Student: What surface of the target, an acylphosphatase from a Deltaproteobacteria bacterium, does this 64-residue minibinder cover?

Target: MRENDKKAFRFKVTGRVQGVAYRYYAQKKANELGVNGWIRNLSDGSVEGVVEGEEDAAIGFITWCKEGPRMAIVESIDIEPIEVEGFTEFSIKS

Starting binder: EPVRPGWIRVGKWRLSLAFLLYLLRRARDPDISPRMRAHIRQILRVDRRDIEREFRRHGLEIPR

In silico complex, binder last:
Amino acid sequence: MRENDKKAFRFKVTGRVQGVAYRYYAQKKANELGVNGWIRNLSDGSVEGVVEGEEDAAIGFITWCKEGPRMAIVESIDIEPIEVEGFTEFSIKS
Amino acid sequence: EPVRPGWIRVGKWRLSLAFLLYLLRRARDPDISPRMRAHIRQILRVDRRDIEREFRRHGLEIPR
């Protein structure tokens, strides 16, 4: 995959999204789709991160984020495009 | 809840204008994959004219 073919997005989800294994399942989904980036809990109870990869896979990851894992209740999801940074894995930050 | 300036609410989605413009441009690509088109439709449930009205409200033009 050429670097110029990658897309990157910042996302933030609100709702019942902490304490429901959201980040674990997001990492699992990211690895399944072959996208990279990171995800973390915020002190206000939301979850944020970045996703980077092939267009279809990155957008597919975002659409999964709107639903989240079974126990999650997503109330809103924020999306904006960002510059590609060249991530090599999808990591969980604290 | 209010959205930030330069952001638009579409159901549960809160999209930057840049992301919305990106999706609209991609939706016009005749070679777009069916999977990507389906993603775009899932995200953008509103009438395209309503989206154009919101862009004009923010002083933006829809990509041709």

Tutor: It covers an exposed strand edge and the neighbouring helix, where hydrophobic side chains lie among charged ones. All structures and binding outcomes here are computed predictions, with no measurement behind them. Each mutant is made from the best design so far, called the reference, and compared with it. Residues are the binder's unless assigned to the target.

Student: Is the mutant with p.Lys12Glu, p.Phe19Gln and p.His39Trp expected to keep, gain or lose binding?

Tutor: It is likely to lose a great deal. No reliable pose emerges, so its contacts are unknown. In the reference, Phe19 covers target Phe9, Ile59, Ile79 and Pro81. Polar glutamine probably suits that patch poorly, though any of the mutations could contribute.

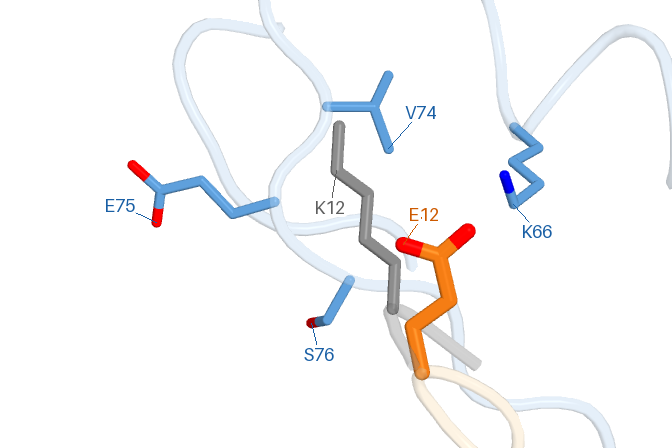
The p.Lys12Glu site, with the old side chain gray, the new one orange, and target Lys66, Val74, Glu75 and Ser76 blue. These views use one predicted model apiece and draw its polar contacts as dashes; only those that persist from model to model count as bonds in the text.

Student: Does p.Ile43Leu outperform the reference?

Tutor: No, it is predicted to underperform. Ile43, in the second helix, rests against target Thr63, while leucine makes no lasting contact. Both are hydrophobic, so the different branching may matter.

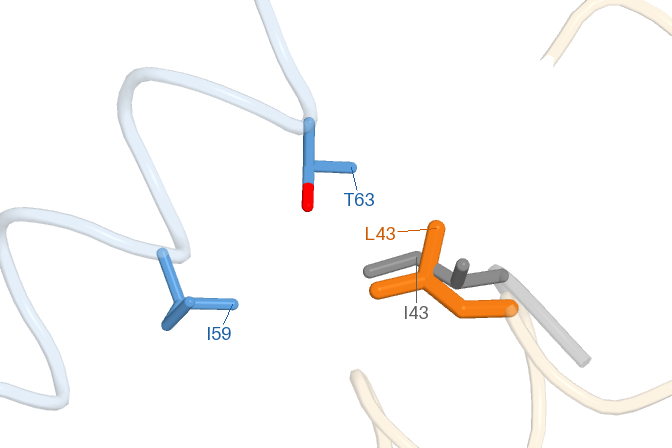
The p.Ile43Leu site with target Ile59 and Thr63.

Student: I'm worried p.Leu15Gln might wreck binding. Should I be?

Tutor: Yes, binding is predicted to worsen sharply. Leu15, on the second strand, lies against target Ile79, which glutamine only grazes. A new salt bridge from Arg35 to target Asp56 fails to compensate, suggesting that hydrophobic cover here matters greatly.

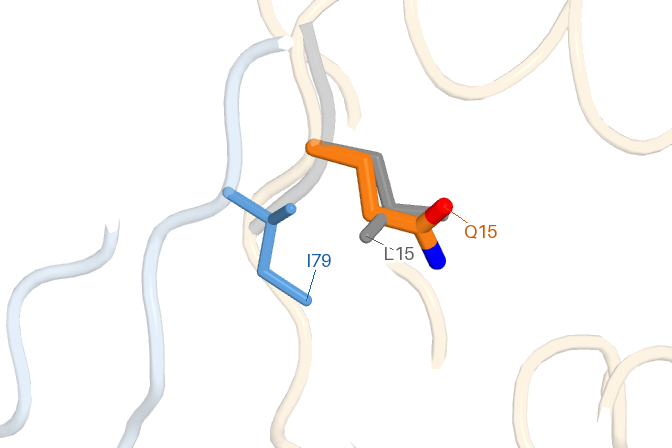
The p.Leu15Gln site with target Ile79.

Student: What is expected of p.Lys12Arg, p.Phe19Leu and p.Arg26Ala together?

Tutor: A large loss of binding is likely, with no dependable pose. Leucine offers less surface than the Phe19 ring, and alanine cannot reproduce Arg26's salt bridge to target Glu55. Either could matter, but neither is isolated.

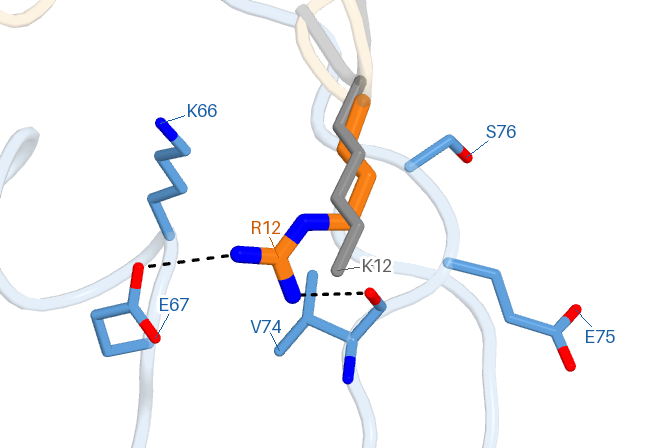
The p.Lys12Arg site with target Lys66, Glu67, Val74 and Glu75.

Student: Does p.Lys12Ser beat the reference?

Tutor: No, they are predicted to perform alike. This loop position gives up lysine's packing against target Lys66 and Glu75 and its hydrogen bond to target Val74. Serine hydrogen-bonds to target Lys66 and keeps the backbone pairing with target Ile77, so lysine seems dispensable.

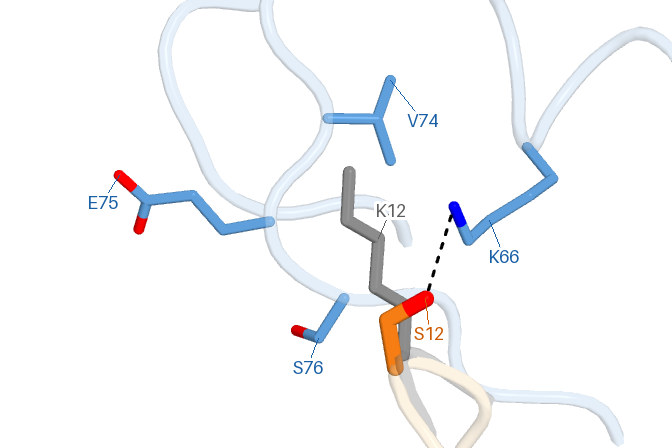
The p.Lys12Ser site with target Lys66, Val74 and Glu75.

Student: Should I worry about p.His39Phe?

Tutor: No, it is predicted to enhance binding and becomes the reference. In the second helix, histidine touches target Ile59 and Gly60, whereas phenylalanine meets target Ile59 and Ile62. A nonpolar ring plausibly suits those isoleucines better. Arg35 also gains a salt bridge to target Asp56, although some packing elsewhere is lost.

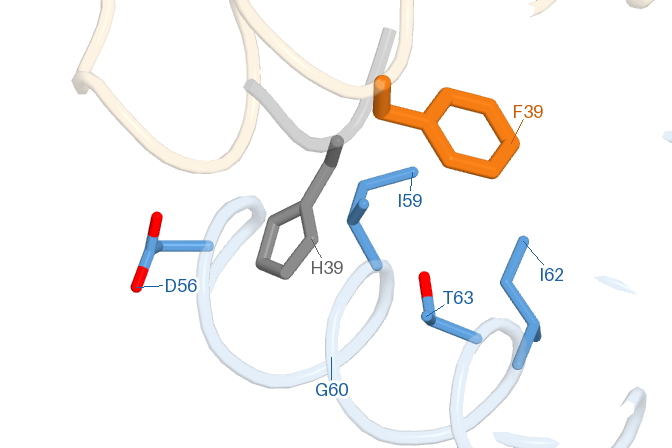
The p.His39Phe site with target Ile59, Gly60 and Ile62.

Student: Would p.Lys12Arg, p.Met36Val and p.Asp47Asn keep, gain or lose binding?

Tutor: They are likely to gain it, and all are carried forward. Arg12 adds a salt bridge to target Glu67 and a hydrogen bond to the backbone of target Lys66, despite that lysine's like charge. Val36 touches target Glu55 and Ile59 as methionine does, and position 47 has no stable contact either way. Arginine's reach is a plausible explanation, but the credit belongs to the group.

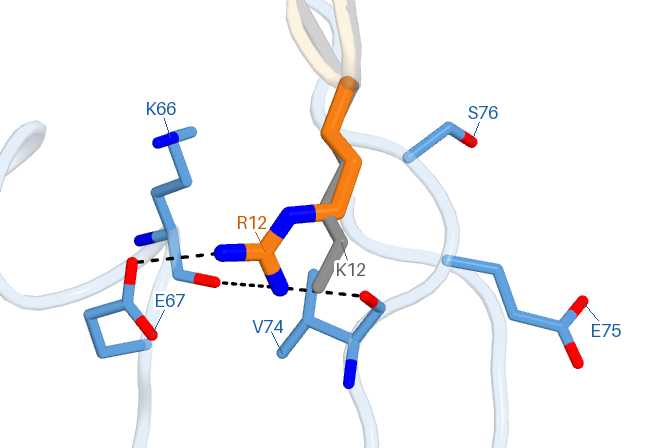
The p.Lys12Arg site with target Lys66, Glu67 and Val74.

Student: Do p.Arg4Gln, p.Trp7Thr and p.Tyr22His outperform this reference?

Tutor: No, they are predicted to underperform. Trp7, on the first strand, spans target Asp78, Ile79 and Glu80, contacts that the small threonine loses. His22 keeps tyrosine's hydrogen bond to target Glu55 but leaves target Phe9, and position 4 loses only a glancing contact. Reduced aromatic cover may be responsible.

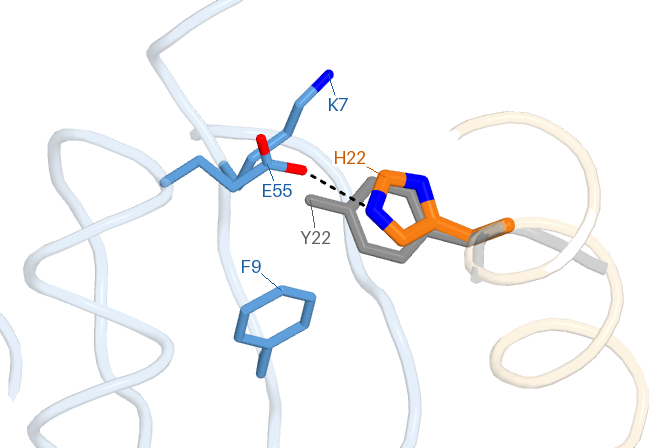
The p.Tyr22His site with target Lys7, Phe9 and Glu55.

Student: Could p.Arg12Glu, p.Leu15Lys and p.Arg26Lys harm binding?

Tutor: Yes, it is predicted to worsen greatly, and no trustworthy pose shows why. Glutamate might repel target Glu67, Arg12's partner, while Lys15 would bring charge to hydrophobic target Ile79. Lys26 at least preserves a positive charge.

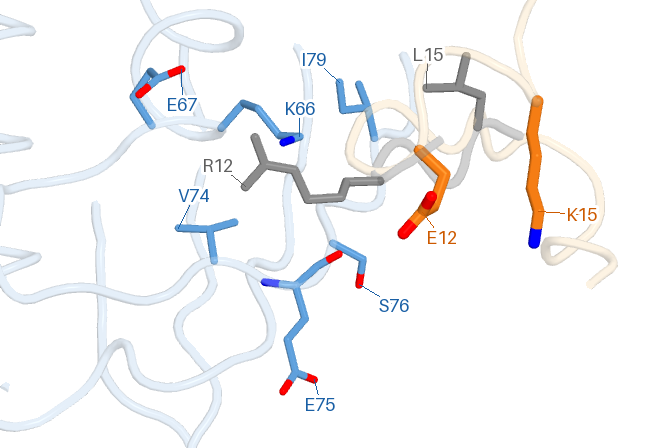
The p.Arg12Glu and p.Leu15Lys sites with target Lys66, Glu67, Glu75 and Ile79.

Student: How should binding fare with p.Arg12Tyr, p.Ala18Lys and p.Phe39Asp?

Tutor: It is likely to fall steeply. Tyr12 lacks the salt bridge to target Glu67, and Asp39 loses target Ile62 while placing a charge against target Ile59. Both look unfavorable, whereas Lys18 retains alanine's contact with target Pro81.

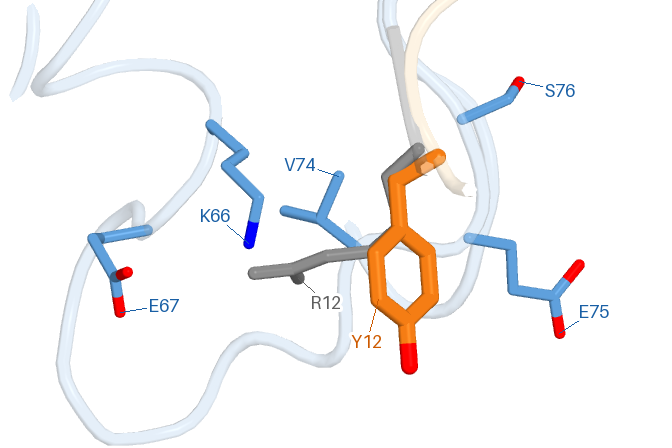
The p.Arg12Tyr site with target Lys66, Glu67 and Glu75.

Student: Do p.Arg4Pro, p.Ala18Pro and p.Val46Asn beat the reference?

Tutor: Yes, this mutant is predicted to outperform it and takes its place. Pro18, in the first helix, sits against target Pro81 as alanine does, while Pro4 and Asn46 make no persistent target contact. Proline may stiffen the binder, but the contacts do not explain the gain.

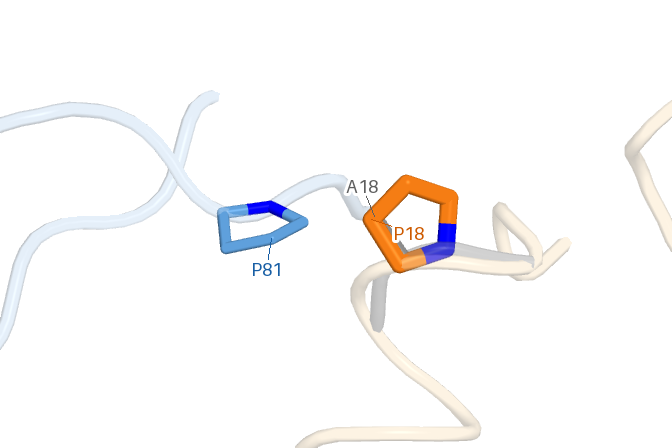
The p.Ala18Pro site with target Pro81.

Student: Are p.Trp7Ser, p.Leu15Ile and p.Ser33Tyr cause for worry?

Tutor: Yes, predicted binding is much worse. Ser7 and Ile15 both lose hold of the target strand around Ile79, and Tyr33 touches target Asp56 without serine's hydrogen bond. Hydrophobicity alone may not suffice at position 15, though the effects cannot be separated.

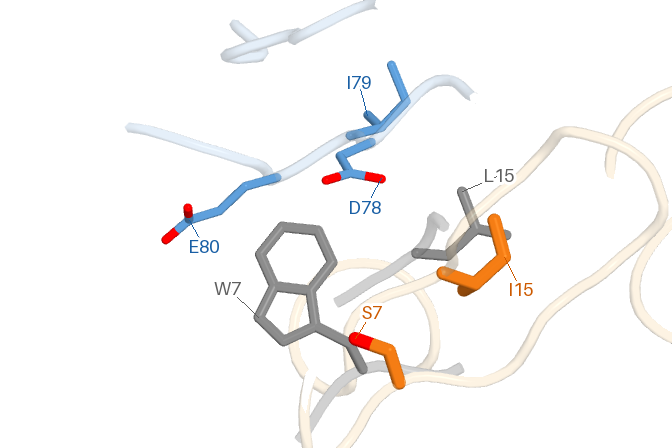
The p.Trp7Ser and p.Leu15Ile sites with target Asp78, Ile79 and Glu80.

Student: Is p.Arg35Tyr expected to keep, gain or lose binding?

Tutor: It is likely to keep it, and the reference stays. This second-helix position trades its salt bridge and hydrogen bond with target Asp56 for contact with target Ile59, still touching target Gly60. Packing may offset the lost polar bonds.

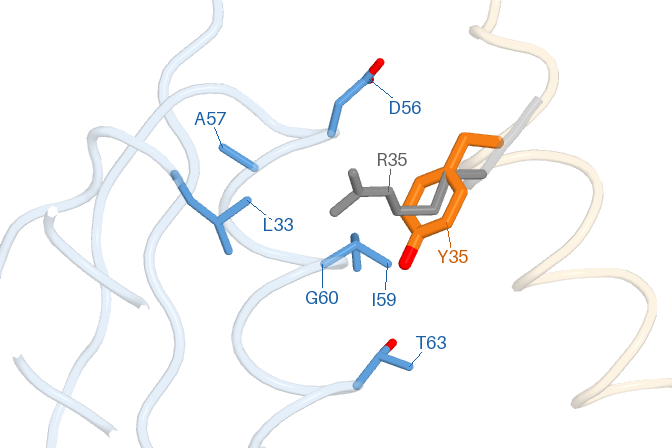
The p.Arg35Tyr site with target Asp56, Ile59 and Gly60.

Student: Do p.Pro18Arg, p.Arg26Ser and p.Arg35Lys outperform the reference?

Tutor: No, they are predicted to underperform. Arg18 gains a salt bridge to target Glu80, but Ser26 and Lys35 lose those to target Glu55 and Asp56. Since tyrosine at 35 does without its bridge, position 26 is the stronger suspect, though unproven.

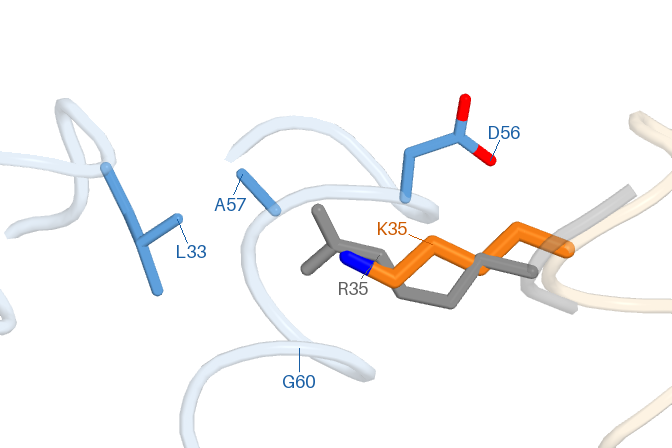
The p.Arg35Lys site with target Asp56 and Gly60.

Student: Should I be concerned about p.Arg14Gln, p.Leu15Asp and p.Arg35His?

Tutor: Yes, binding is predicted to be far weaker, with no credible pose. Glutamine cannot form Arg14's salt bridge to target Asp78, and aspartate would put a charge where leucine covers target Ile79. The latter fits the other losses involving position 15.

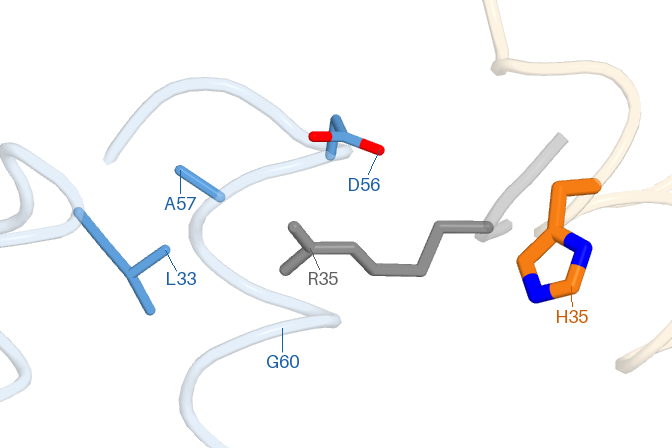
The p.Arg35His site, with the mutant laid onto the reference's pose, beside target Asp56 and Gly60.

Student: Would p.Arg35Met keep, gain or lose binding?

Tutor: It is likely to keep it, leaving the reference unchanged. Methionine gives up arginine's polar bonds but lies against target Asp56 and Ile59, again suggesting that packing can substitute for charge here.

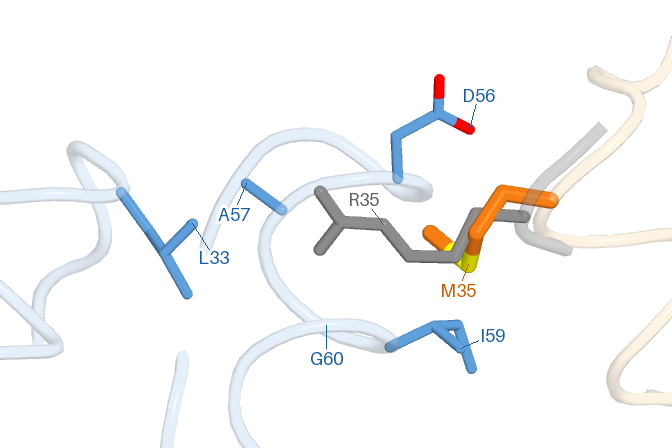
The p.Arg35Met site with target Asp56, Ile59 and Gly60.

Student: Which design is best overall?

Tutor: The one combining p.Arg4Pro, p.Lys12Arg, p.Ala18Pro, p.Met36Val, p.His39Phe, p.Val46Asn and p.Asp47Asn. It is predicted to bind far better than the start, with a confidently modelled interface.

Its sequence is: EPVPPGWIRVGRWRLSLPFLLYLLRRARDPDISPRVRAFIRQILRNNRRDIEREFRRHGLEIPR

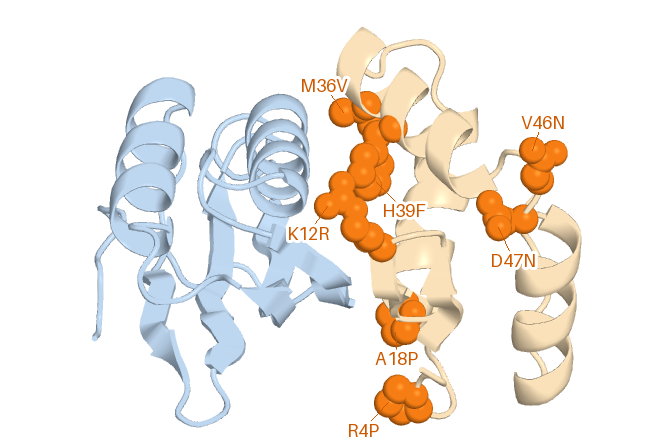
The whole final complex, with the target pale blue, the binder pale orange and side chains that differ from the start as orange spheres.

Student: What does this target want from a binder?

Tutor: The predictions favor backbone pairing from positions 12, 14 and 16 to target Ile77 and Ile79, with hydrophobic cover from Trp7, Trp13, Leu15 and Phe19. Single mutations give the clearest support to leucine at 15 and to a nonpolar ring at 39, against target Ile59 and Ile62.

Around that core, the favored design has Arg12, Arg14 and Arg26 facing target Glu67, Asp78 and Glu55, respectively, and Tyr22 reaching target Phe9 and Glu55. Position 35 accepts arginine, tyrosine or methionine. The predictions argue against a polar residue at 15 and, from combined mutations only, against shrinking the aromatics at 7, 19 and 22 or placing acids at 12 and 39.